Target, a DUF600 family protein from bacteria: MSDIREDKNTLNGMFQELSNVIVPSLPAEWIKIVAGYFIETESKVSHFQLFVLNENDDDYLDLVKESWESDKYDNAIVDAEDVCKKIHEICCKVGDDWSMMTFVVECDGAYNVDYSYEPIKSYDARYLLDWQSSYLA

Starting binder, a minibinder of 93 residues: MKKIKIYVTSKSPNLIIDVIKKVLKLFKDYRKFLIILELPDGEVYEILILVKDNGDAIYTIKPADQEEYISYSLEGEDYKDVDVDITVEEVEE

Structure prediction before any mutation:
């Protein structure tokens, strides 16, 4: 189907898009974005987490949780989840069916993507707690 | 945001999904919902829904007495046989 080199070029462009759909909603003092996309192994139900660390704050702001009180981040959440879903679809086409993807970007433009292949069980949120401990410390 | 209080009179295997799909069908012009869902046994859940342009949605569910939540993705399908017995009470604000 797709050439592996073409898929890598597409993925690089999609990680840039992922940053581009999140950043415009953020306050000017943001310093770090942490996004997580997770696929339950059996059901294929997906989960999404989006956190931002702002300058002078000790704790990350949970943008999904902010949606209870504000519309400010709704577009960032929806658009970022869409991009993550497309990234997963592309990876699956070449046999790379990861269960967790973590996207971390810093305000200077540097970013990193980590993948995990550990199974995720339905109705078990322990992996989210472990993930948050690893990436939001 | 459309705020709705829903009382369910019977259980079903896919209750949460069926409630969400029925709400989206009843209130087509809205893109964000807060559902306060009360089950027959008295449990109360809050469900926040963000609807995408293509009809897909992200929903987040939280027991009303807890701070922890789980977000899910929902594919936009027209579910013509959504047959869940609910009473809908619209909530201002």
């Amino acid at each position: 189907m797709s050439d592996i080199r073409e898929d890598k070029n597409t993925l690089n462009g999609m990680f840039q898009e992922l940053s581009n759909v999140i950043v415009p909603s953020l306050p000017a003092e943001w310093i770090k974005i942490v996004a997580g996309y997770f696929i339950e192994t059996e059901s294929k139900v997906s989960h999404f987490q989006l956190f931002v660390l702002n300058e002078n704050d000790d704790d990350y702001l949970d943008l999904v949780k902010e949606s209870w009180e504000s519309d400010k981040y709704d577009n960032a959440i929806v658009d970022a989840e869409d991009v993550c879903k497309k990234i997963h679809e592309i990876c699956c086409k070449v046999g790379d069916d990861w269960s967790m993807m973590t996207f971390v970007v810093e305000c200077d433009g540097a970013y990193n993507v980590d993948y995990s292949y550990e199974p995720i069980k339905s109705y078990d949120a322990r992996y989210l707690l472990d993930w948050q401990s690893s990436y939001l410390a | 945001m459309k705020k709705i209080k829903i009382y369910v009179t019977s259980k079903s295997p896919n209750l949460i999904i069926d409630v969400i799909k029925k709400v989206l069908k009843l209130f087509k012009d809205y893109r964000k919902f807060l559902i306060i869902l009360e089950l027959p046994d008295g449990e109360v859940y809050e469900i926040l829904i963000l609807v995408k342009d293509n009809g897909d949605a992200i929903y987040t569910i939280k027991p009303a007495d807890q701070e922890e939540y789980i977000s899910y993705s929902l594919e936009g399908e027209d579910y013509k046989d959504v047959d869940v017995d609910i009473t809908v009470e619209e909530v201002e604000e």

The site on the target is built around a helix. W68 stands near one end, I77 and V78 offer a greasy patch further along, and D71, D74, E81 and D82 make much of the surface acidic. K65 and K85 add two positive charges. Beside the helix, a strand running from V45 to Q49 gives an edge to pair with, and the loop residues D62, S70 and Y123 complete the surroundings.

The starting binder meets this surface with strands 2 to 5 and the loops near them. Its K32 and K52 face the target's acids, L48, L50 and I58 cover the helix, T60 and K62 lie against W68, and Y69 to S73 run along the target's strand. This design is the first baseline. Each variant is built on the current baseline and compared with it.

All structures and outcomes here are computed: each verdict comes from how a structure prediction model scores the interface, and nothing has been measured in the laboratory.

## Variant 1: L34->F/Y69->S/Y72->Q/E75->K

Four substitutions arrive together. In the baseline, L34 on strand 2 only grazes the target's W68. On strand 5, Y69 hydrogen-bonds to target D62 and rests against D62 and V64, while Y72 lies against V45 and H47. E75, in the loop that follows, forms a salt bridge with target K85.

Predicted binding is weaker, and the baseline stays as it is. F34 now makes fuller contact with W68, and Q72 keeps both of its neighbors. S69 and K75, however, hold nothing steadily. A short serine cannot replace tyrosine's reach, and a lysine facing K85 sets like charges against each other. Either loss may contribute, but the four changes cannot be separated here.

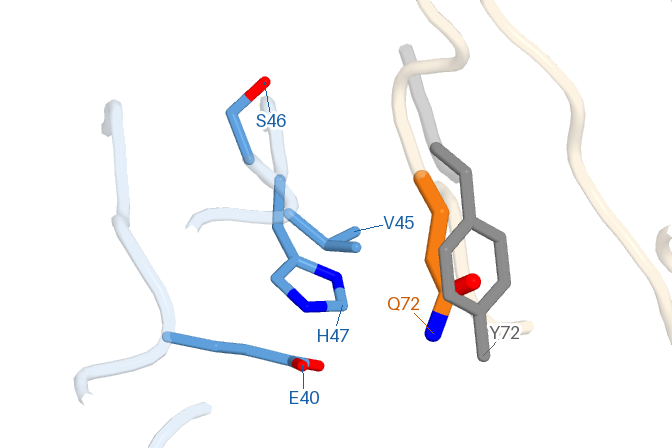
Close-up of Y72->Q with target residues E40, V45, S46 and H47; the old side chain is gray, the new one orange and the target's residues blue. Each close-up shows one of several predicted models, with close polar atoms joined by dashes; only those that persist from model to model count as bonds in the text.

## Variant 2: E75->D

This substitution keeps the negative charge of E75 but shortens the side chain. The baseline glutamate pairs with target K85 from its loop.

Predicted binding is essentially unchanged, so E75 remains in the baseline. D75 loses the salt bridge and finds no lasting partner, probably because it is shorter. That the score hardly moves suggests this pairing at the edge counts for little in the prediction.

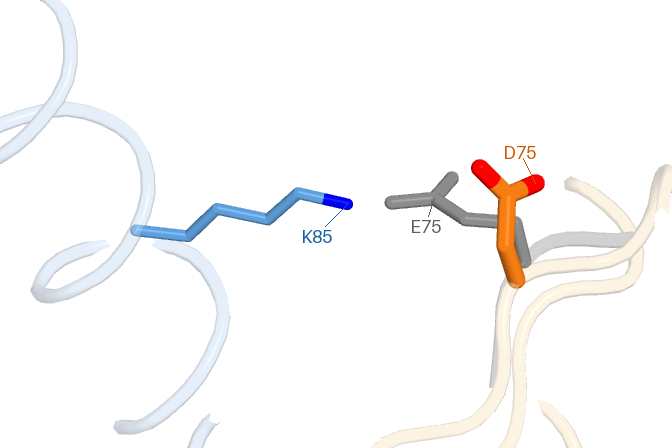
Close-up of E75->D with target residue K85.

## Variant 3: L50->R

L50 sits on strand 3 and presses against D74, I77 and V78 of the target helix. The substitution puts a long, positively charged side chain in its place, with acidic residues nearby.

The variant scores far below the baseline and is dropped. The model no longer settles on a reliable arrangement of the two chains, so there are no new contacts to interpret. A likely reason is that a charged side chain is a poor substitute for leucine against I77 and V78, even with D74 close by.

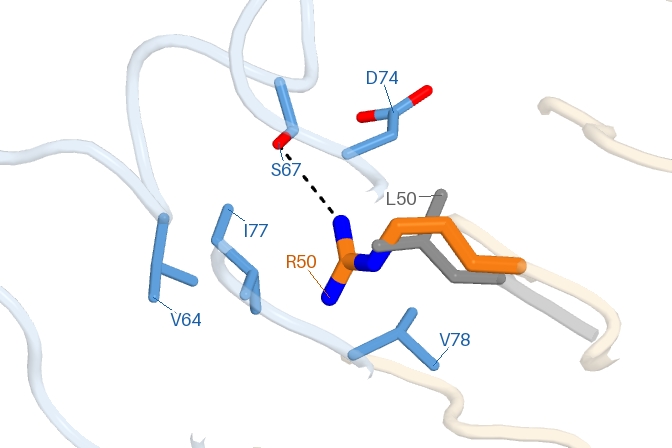
Close-up of L50->R with target residues V64, S67, D74, I77 and V78.

## Variant 4: L34->M

L34 is tested alone this time. It has only a marginal touch on target W68, and methionine is a flexible, still hydrophobic alternative.

Predicted affinity stays about level, and the baseline keeps its leucine. M34 does reach W68 more fully, yet the extra contact brings no visible gain. Leucine and methionine are both hydrophobic, which may be why the exchange is neutral.

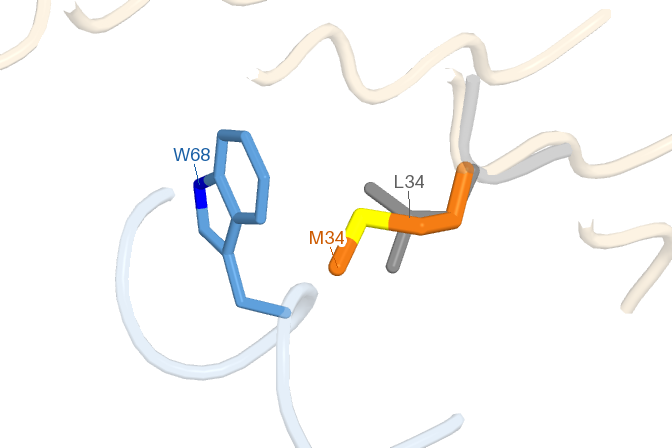
Close-up of L34->M with target residue W68.

## Variant 5: L48->F

On strand 3, L48 covers S67 and W68 of the target. The substitution exchanges it for a larger, aromatic side chain, facing an aromatic residue.

This one is predicted to weaken binding, and L48 stays. F48 touches the same two target residues as before, so the contact list does not explain the drop. The added bulk may fit less well in this spot, but that is only an inference.

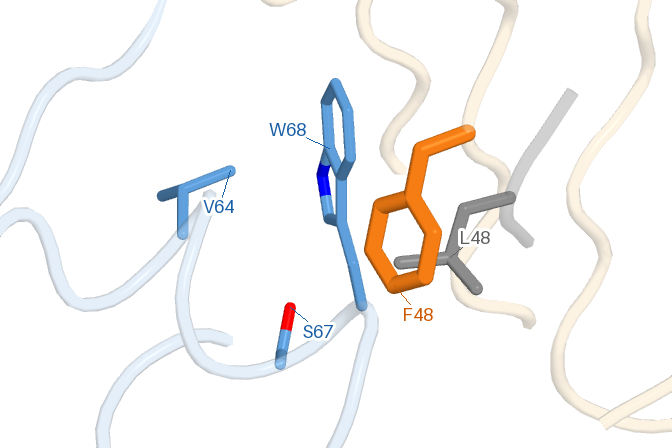
Close-up of L48->F with target residues V64, S67 and W68.

## Variant 6: K32->R

K32, on strand 2, is among the busiest residues of the baseline. Its side chain hydrogen-bonds to the backbone of target S67 and S70, lies against S67 and D74, and forms salt bridges with D71 and D74. Arginine keeps the positive charge in a larger group.

The variant scores below the baseline, which therefore keeps its lysine. R32 still bonds to the backbone of S67 and S70 and still pairs with D74, but it now merely lies against D71 instead of forming a salt bridge. Charge alone does not seem to be enough here; the bulkier arginine probably fits this spot less well.

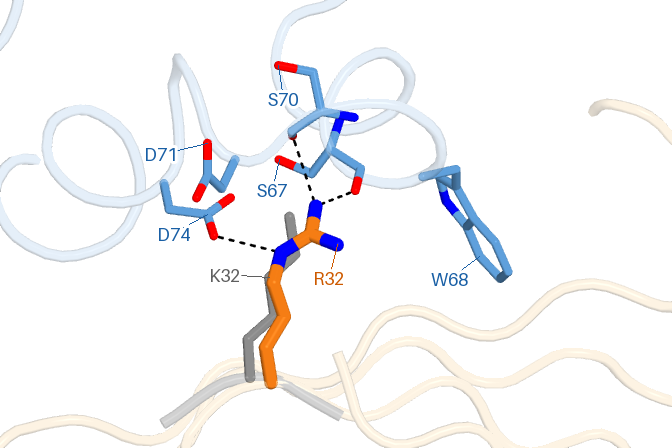
Close-up of K32->R with target residues S67, W68, S70, D71 and D74.

## Variant 7: S73->T

S73 on strand 5 hydrogen-bonds to S46 on the target's strand and to E81 on its helix. Threonine keeps the hydroxyl and adds a methyl group.

The score barely moves, and S73 is retained. T73 preserves both hydrogen bonds and adds one between its own backbone and that of S46. Since the two side chains share the same polar group, a neutral result is reasonable.

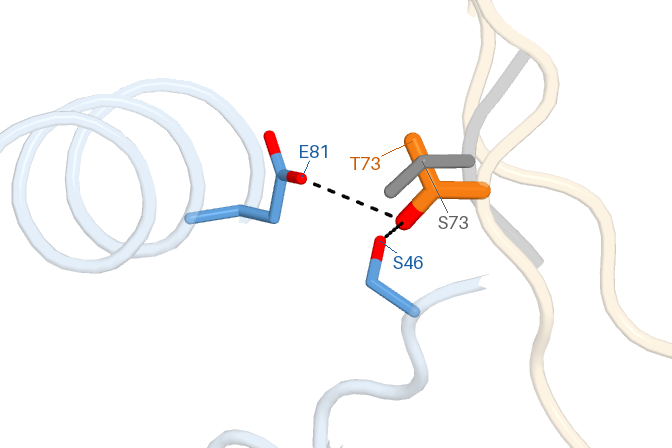
Close-up of S73->T with target residues S46 and E81.

## Variant 8: Y72->G

Y72 on strand 5 lies against V45 and H47 of the target's strand. Glycine removes the whole side chain.

Predicted binding is improved, and G72 is carried forward into a new baseline. The glycine has only slight contact with V45, S46 and H47. Next to it, the side chain of S73 gains a hydrogen bond to the backbone of S46 and gives up the one to E81. The contacts do not clearly explain the gain, though they do suggest that the tyrosine's bulk was not needed at this position.

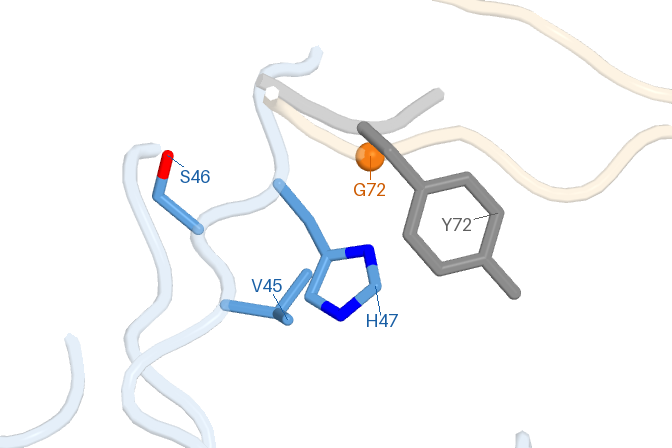
Close-up of Y72->G with target residues V45, S46 and H47.

## Variant 9: T60->A

T60 on strand 4 rests against target W68. The substitution trims it to a single methyl group and removes its hydroxyl.

Predicted affinity increases, and A60 joins G72 in the baseline. A60 still touches W68. Around it, Y69 now also lies against K65 and W68, and the side chain of S71 picks up a hydrogen bond to the backbone of F48. A small, nonpolar residue plausibly suits the face of a tryptophan and may leave more room for its neighbors.

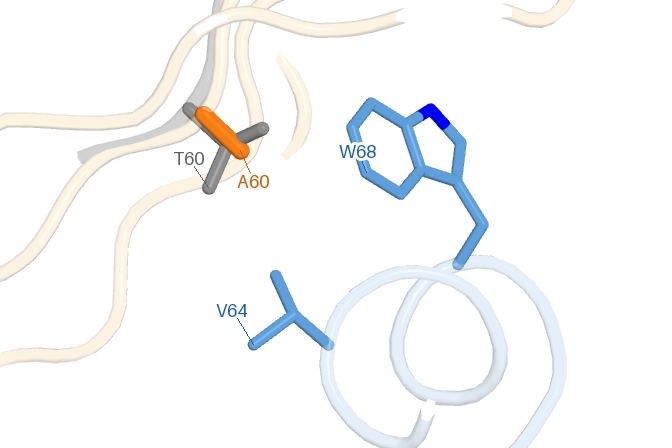
Close-up of T60->A with target residues V64 and W68.

## Variant 10: K62->R

K62, also on strand 4, lies along target W68. Arginine again preserves the charge and changes the shape.

Predicted binding holds steady, and K62 stays for now. R62 covers W68 just as the lysine did, and the binder's E68 gains a salt bridge with target K65. The unchanged charge and the shared contact fit a neutral outcome.

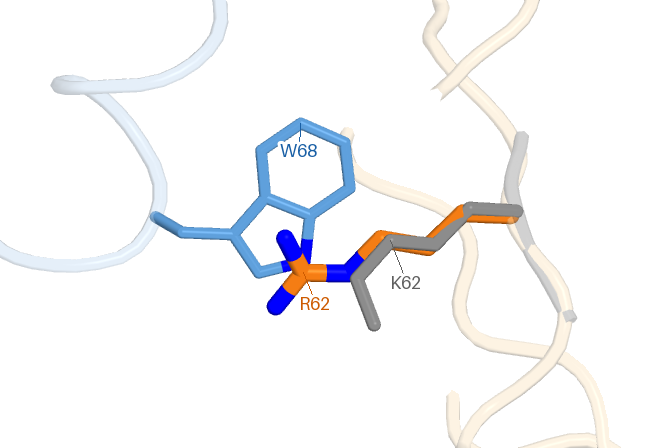
Close-up of K62->R with target residue W68.

## Variant 11: L48->V/K62->R/S71->T/V91->I

Four substitutions are combined. L48 covers target S67 and W68, and K62 lies against W68. S71, on strand 5, bonds through its backbone to H47 and through its side chain to the backbone of F48. V91, in a loop near the end of the chain, has no steady contact with the target.

The combination is predicted to strengthen binding, and all four changes enter the baseline. V48 and R62 keep the contacts of the residues they replace. T71 holds its backbone bond to H47 and adds a side-chain bond to the same residue, in place of the one to F48. I91 still touches nothing steadily. Elsewhere, Y69 gains a hydrogen bond to Q49, E46 trades its hydrogen bond with W68 for packing against it, and K52 loses contact with V78. K62->R was neutral alone in an earlier background; the other three have no separate test, so the gain belongs to the group.

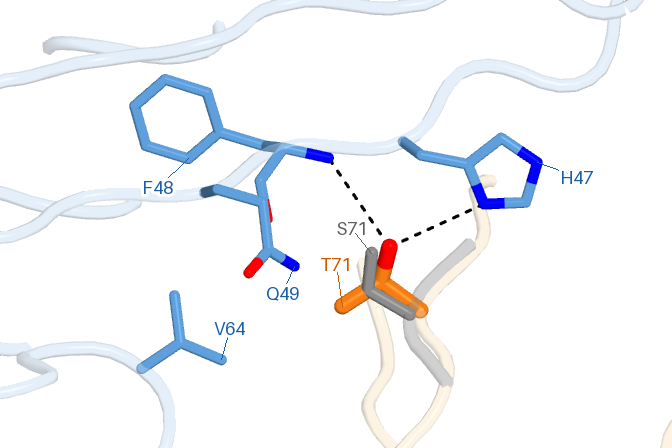
Close-up of S71->T with target residues H47, F48, Q49 and V64.

## Variant 12: L50->N

L50 still lies against D74, I77 and V78 of the target. This time it is exchanged for a small, polar, uncharged side chain.

Predicted binding is drastically reduced, and the leucine stays. Once more the model gives no dependable arrangement, so the new contacts cannot be read. Arginine and asparagine differ in size and charge but share a polar character, which points to the loss of a greasy side chain as the likely problem.

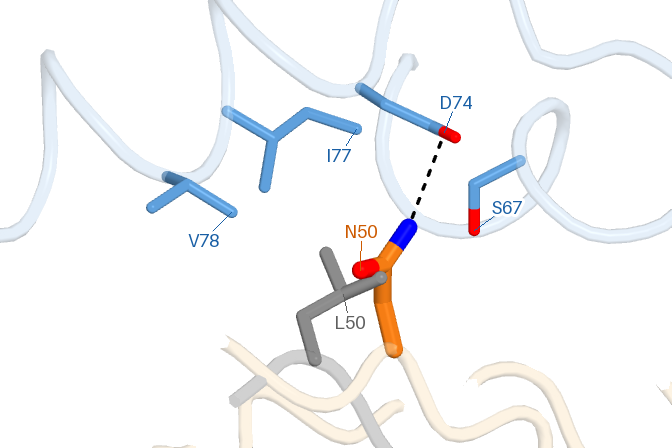
Close-up of L50->N with target residues S67, D74, I77 and V78.

## Variant 13: N14->D/K52->E/R62->N/Y69->F

Four positions change at once. N14, in a loop, only brushes target Y123. K52 on strand 3 forms salt bridges with E81 and D82, although K85 is also near. R62 lies against W68. Y69 hydrogen-bonds to Q49 and D62 and is surrounded by Q49, D62, V64, K65 and W68.

The variant falls far below the baseline, and none of its changes is kept. The binder shifts on the target. D14 has no steady partner, E52 touches V78 but sits near the like-charged E81, and N62 moves to K65. F69 meets F51, D62 and K65, and its backbone bonds to Q132. K3 and K5 now reach W68, while K32 loses its packing on D74, E46 leaves W68 and V48 leaves S67. Reversing the charge at position 52 beside acidic residues is a plausible contributor, but no single change can be blamed.

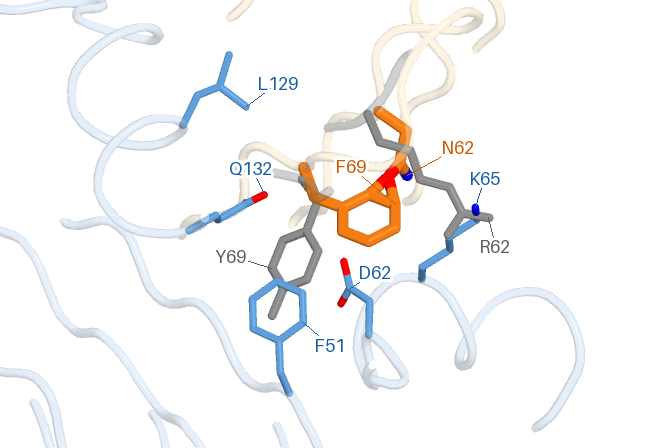
Close-up of Y69->F and R62->N, with the old binder laid onto the new pose and target residues F51, D62, K65, L129 and Q132.

## Variant 14: A60->D

A60 rests against target W68. Aspartate places a negative charge there.

Predicted affinity decreases sharply, so A60 remains. D60 leaves W68 and touches V64 instead, and Y69 no longer lies against D62 or V64. A charged group is probably ill suited to these nonpolar surroundings.

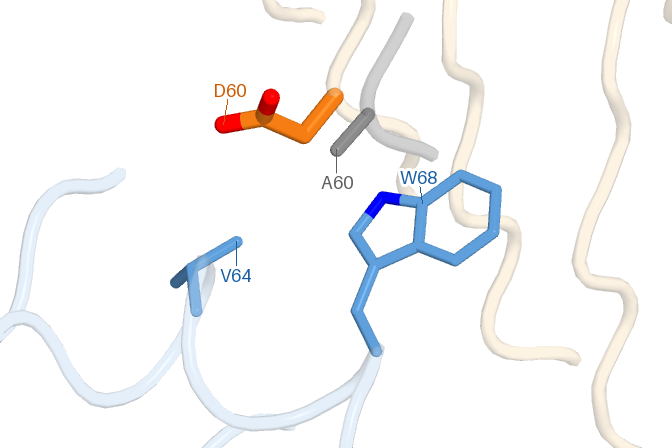
Close-up of A60->D with target residues V64 and W68.

## Variant 15: I58->W

I58 on strand 4 touches target V78 and E81. Tryptophan is also hydrophobic, but much larger.

The variant scores below the baseline, which keeps its isoleucine. W58 turns up against V64 and I77 instead. L50 loses its contact with I77, and the binder's D56 loses its salt bridge with K85, while K52 regains V78. The extra size probably disturbs the neighbors.

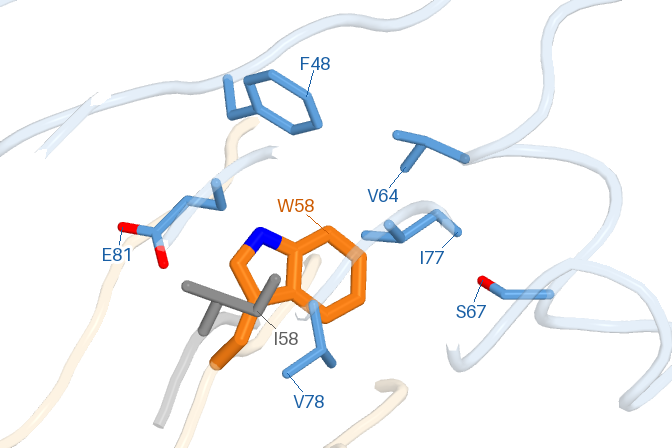
Close-up of I58->W with target residues F48, V64, S67, I77, V78 and E81.

## Variant 16: Y69->S

Y69 is now changed alone. In the baseline it bonds to Q49 and D62 and touches Q49, D62, V64, K65 and W68. Serine keeps a hydroxyl but loses the ring.

Binding is predicted to be much weaker, and the tyrosine stays. S69 comes only marginally near L128 and loses every contact listed for Y69. V48 also loses S67, and T71 its side-chain bond to H47. The small serine most likely cannot span the space that the tyrosine fills.

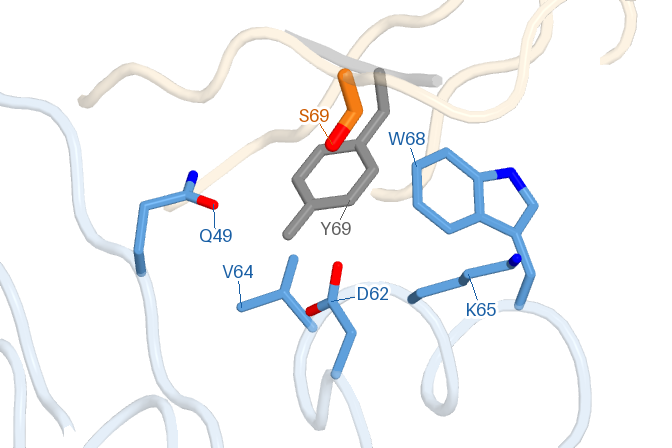
Close-up of Y69->S with target residues Q49, D62, V64, K65 and W68.

## The final design

The last baseline, set by variant 11, is the best design overall. It carries L48->V, T60->A, K62->R, S71->T, Y72->G and V91->I, and its predicted binding is far stronger than that of the starting binder.

Final binder: MKKIKIYVTSKSPNLIIDVIKKVLKLFKDYRKFLIILELPDGEVYEIVILVKDNGDAIYAIRPADQEEYITGSLEGEDYKDVDVDITVEEIEE

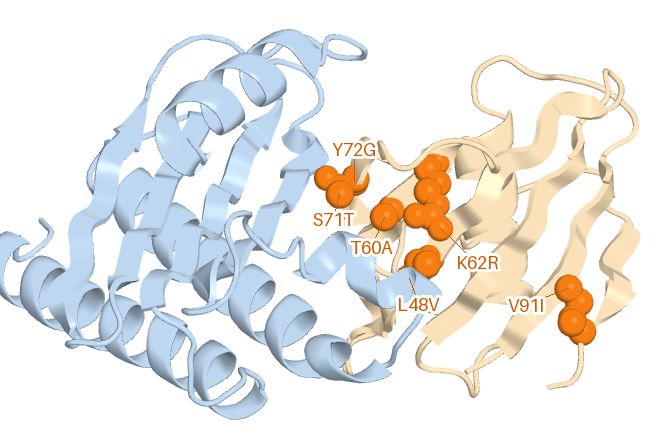
The whole final complex, with the target in pale blue, the binder in pale orange and the side chains that differ from the start as orange spheres.

## What this target wants from a binder

The predictions favor a hydrophobic residue at position 50, against the target's I77 and V78: leucine holds there, and both polar replacements fail badly. At 58, isoleucine is preferred to the much larger tryptophan.

Around target W68, small and nonpolar works best at 60, where alanine improves on threonine and aspartate does serious harm. Position 48 disfavors phenylalanine; valine is acceptable within a successful group, though its own effect is unknown. At 62, lysine and arginine are interchangeable when tested alone.

Position 69 calls for a large side chain that can also hydrogen-bond. Serine alone costs a great deal, whereas phenylalanine was tried only among other changes, so the value of the tyrosine's hydroxyl remains open.

Facing the target's acids, lysine at 32 is favored over arginine. Lysine at 52 makes salt bridges with E81 and D82, and a negative charge there looks unwise, although that test was mixed with others.

Along the target's strand, glycine at 72 beats tyrosine, serine and threonine perform alike at 73, and threonine at 71 is supported only as part of a group. At the edge, position 75 tolerates losing its salt bridge, and methionine at 34 gains contact without gaining score. The broad lesson is to protect the greasy center and the tyrosine, keep side chains near W68 modest in size, and not to assume that more contact means stronger predicted binding.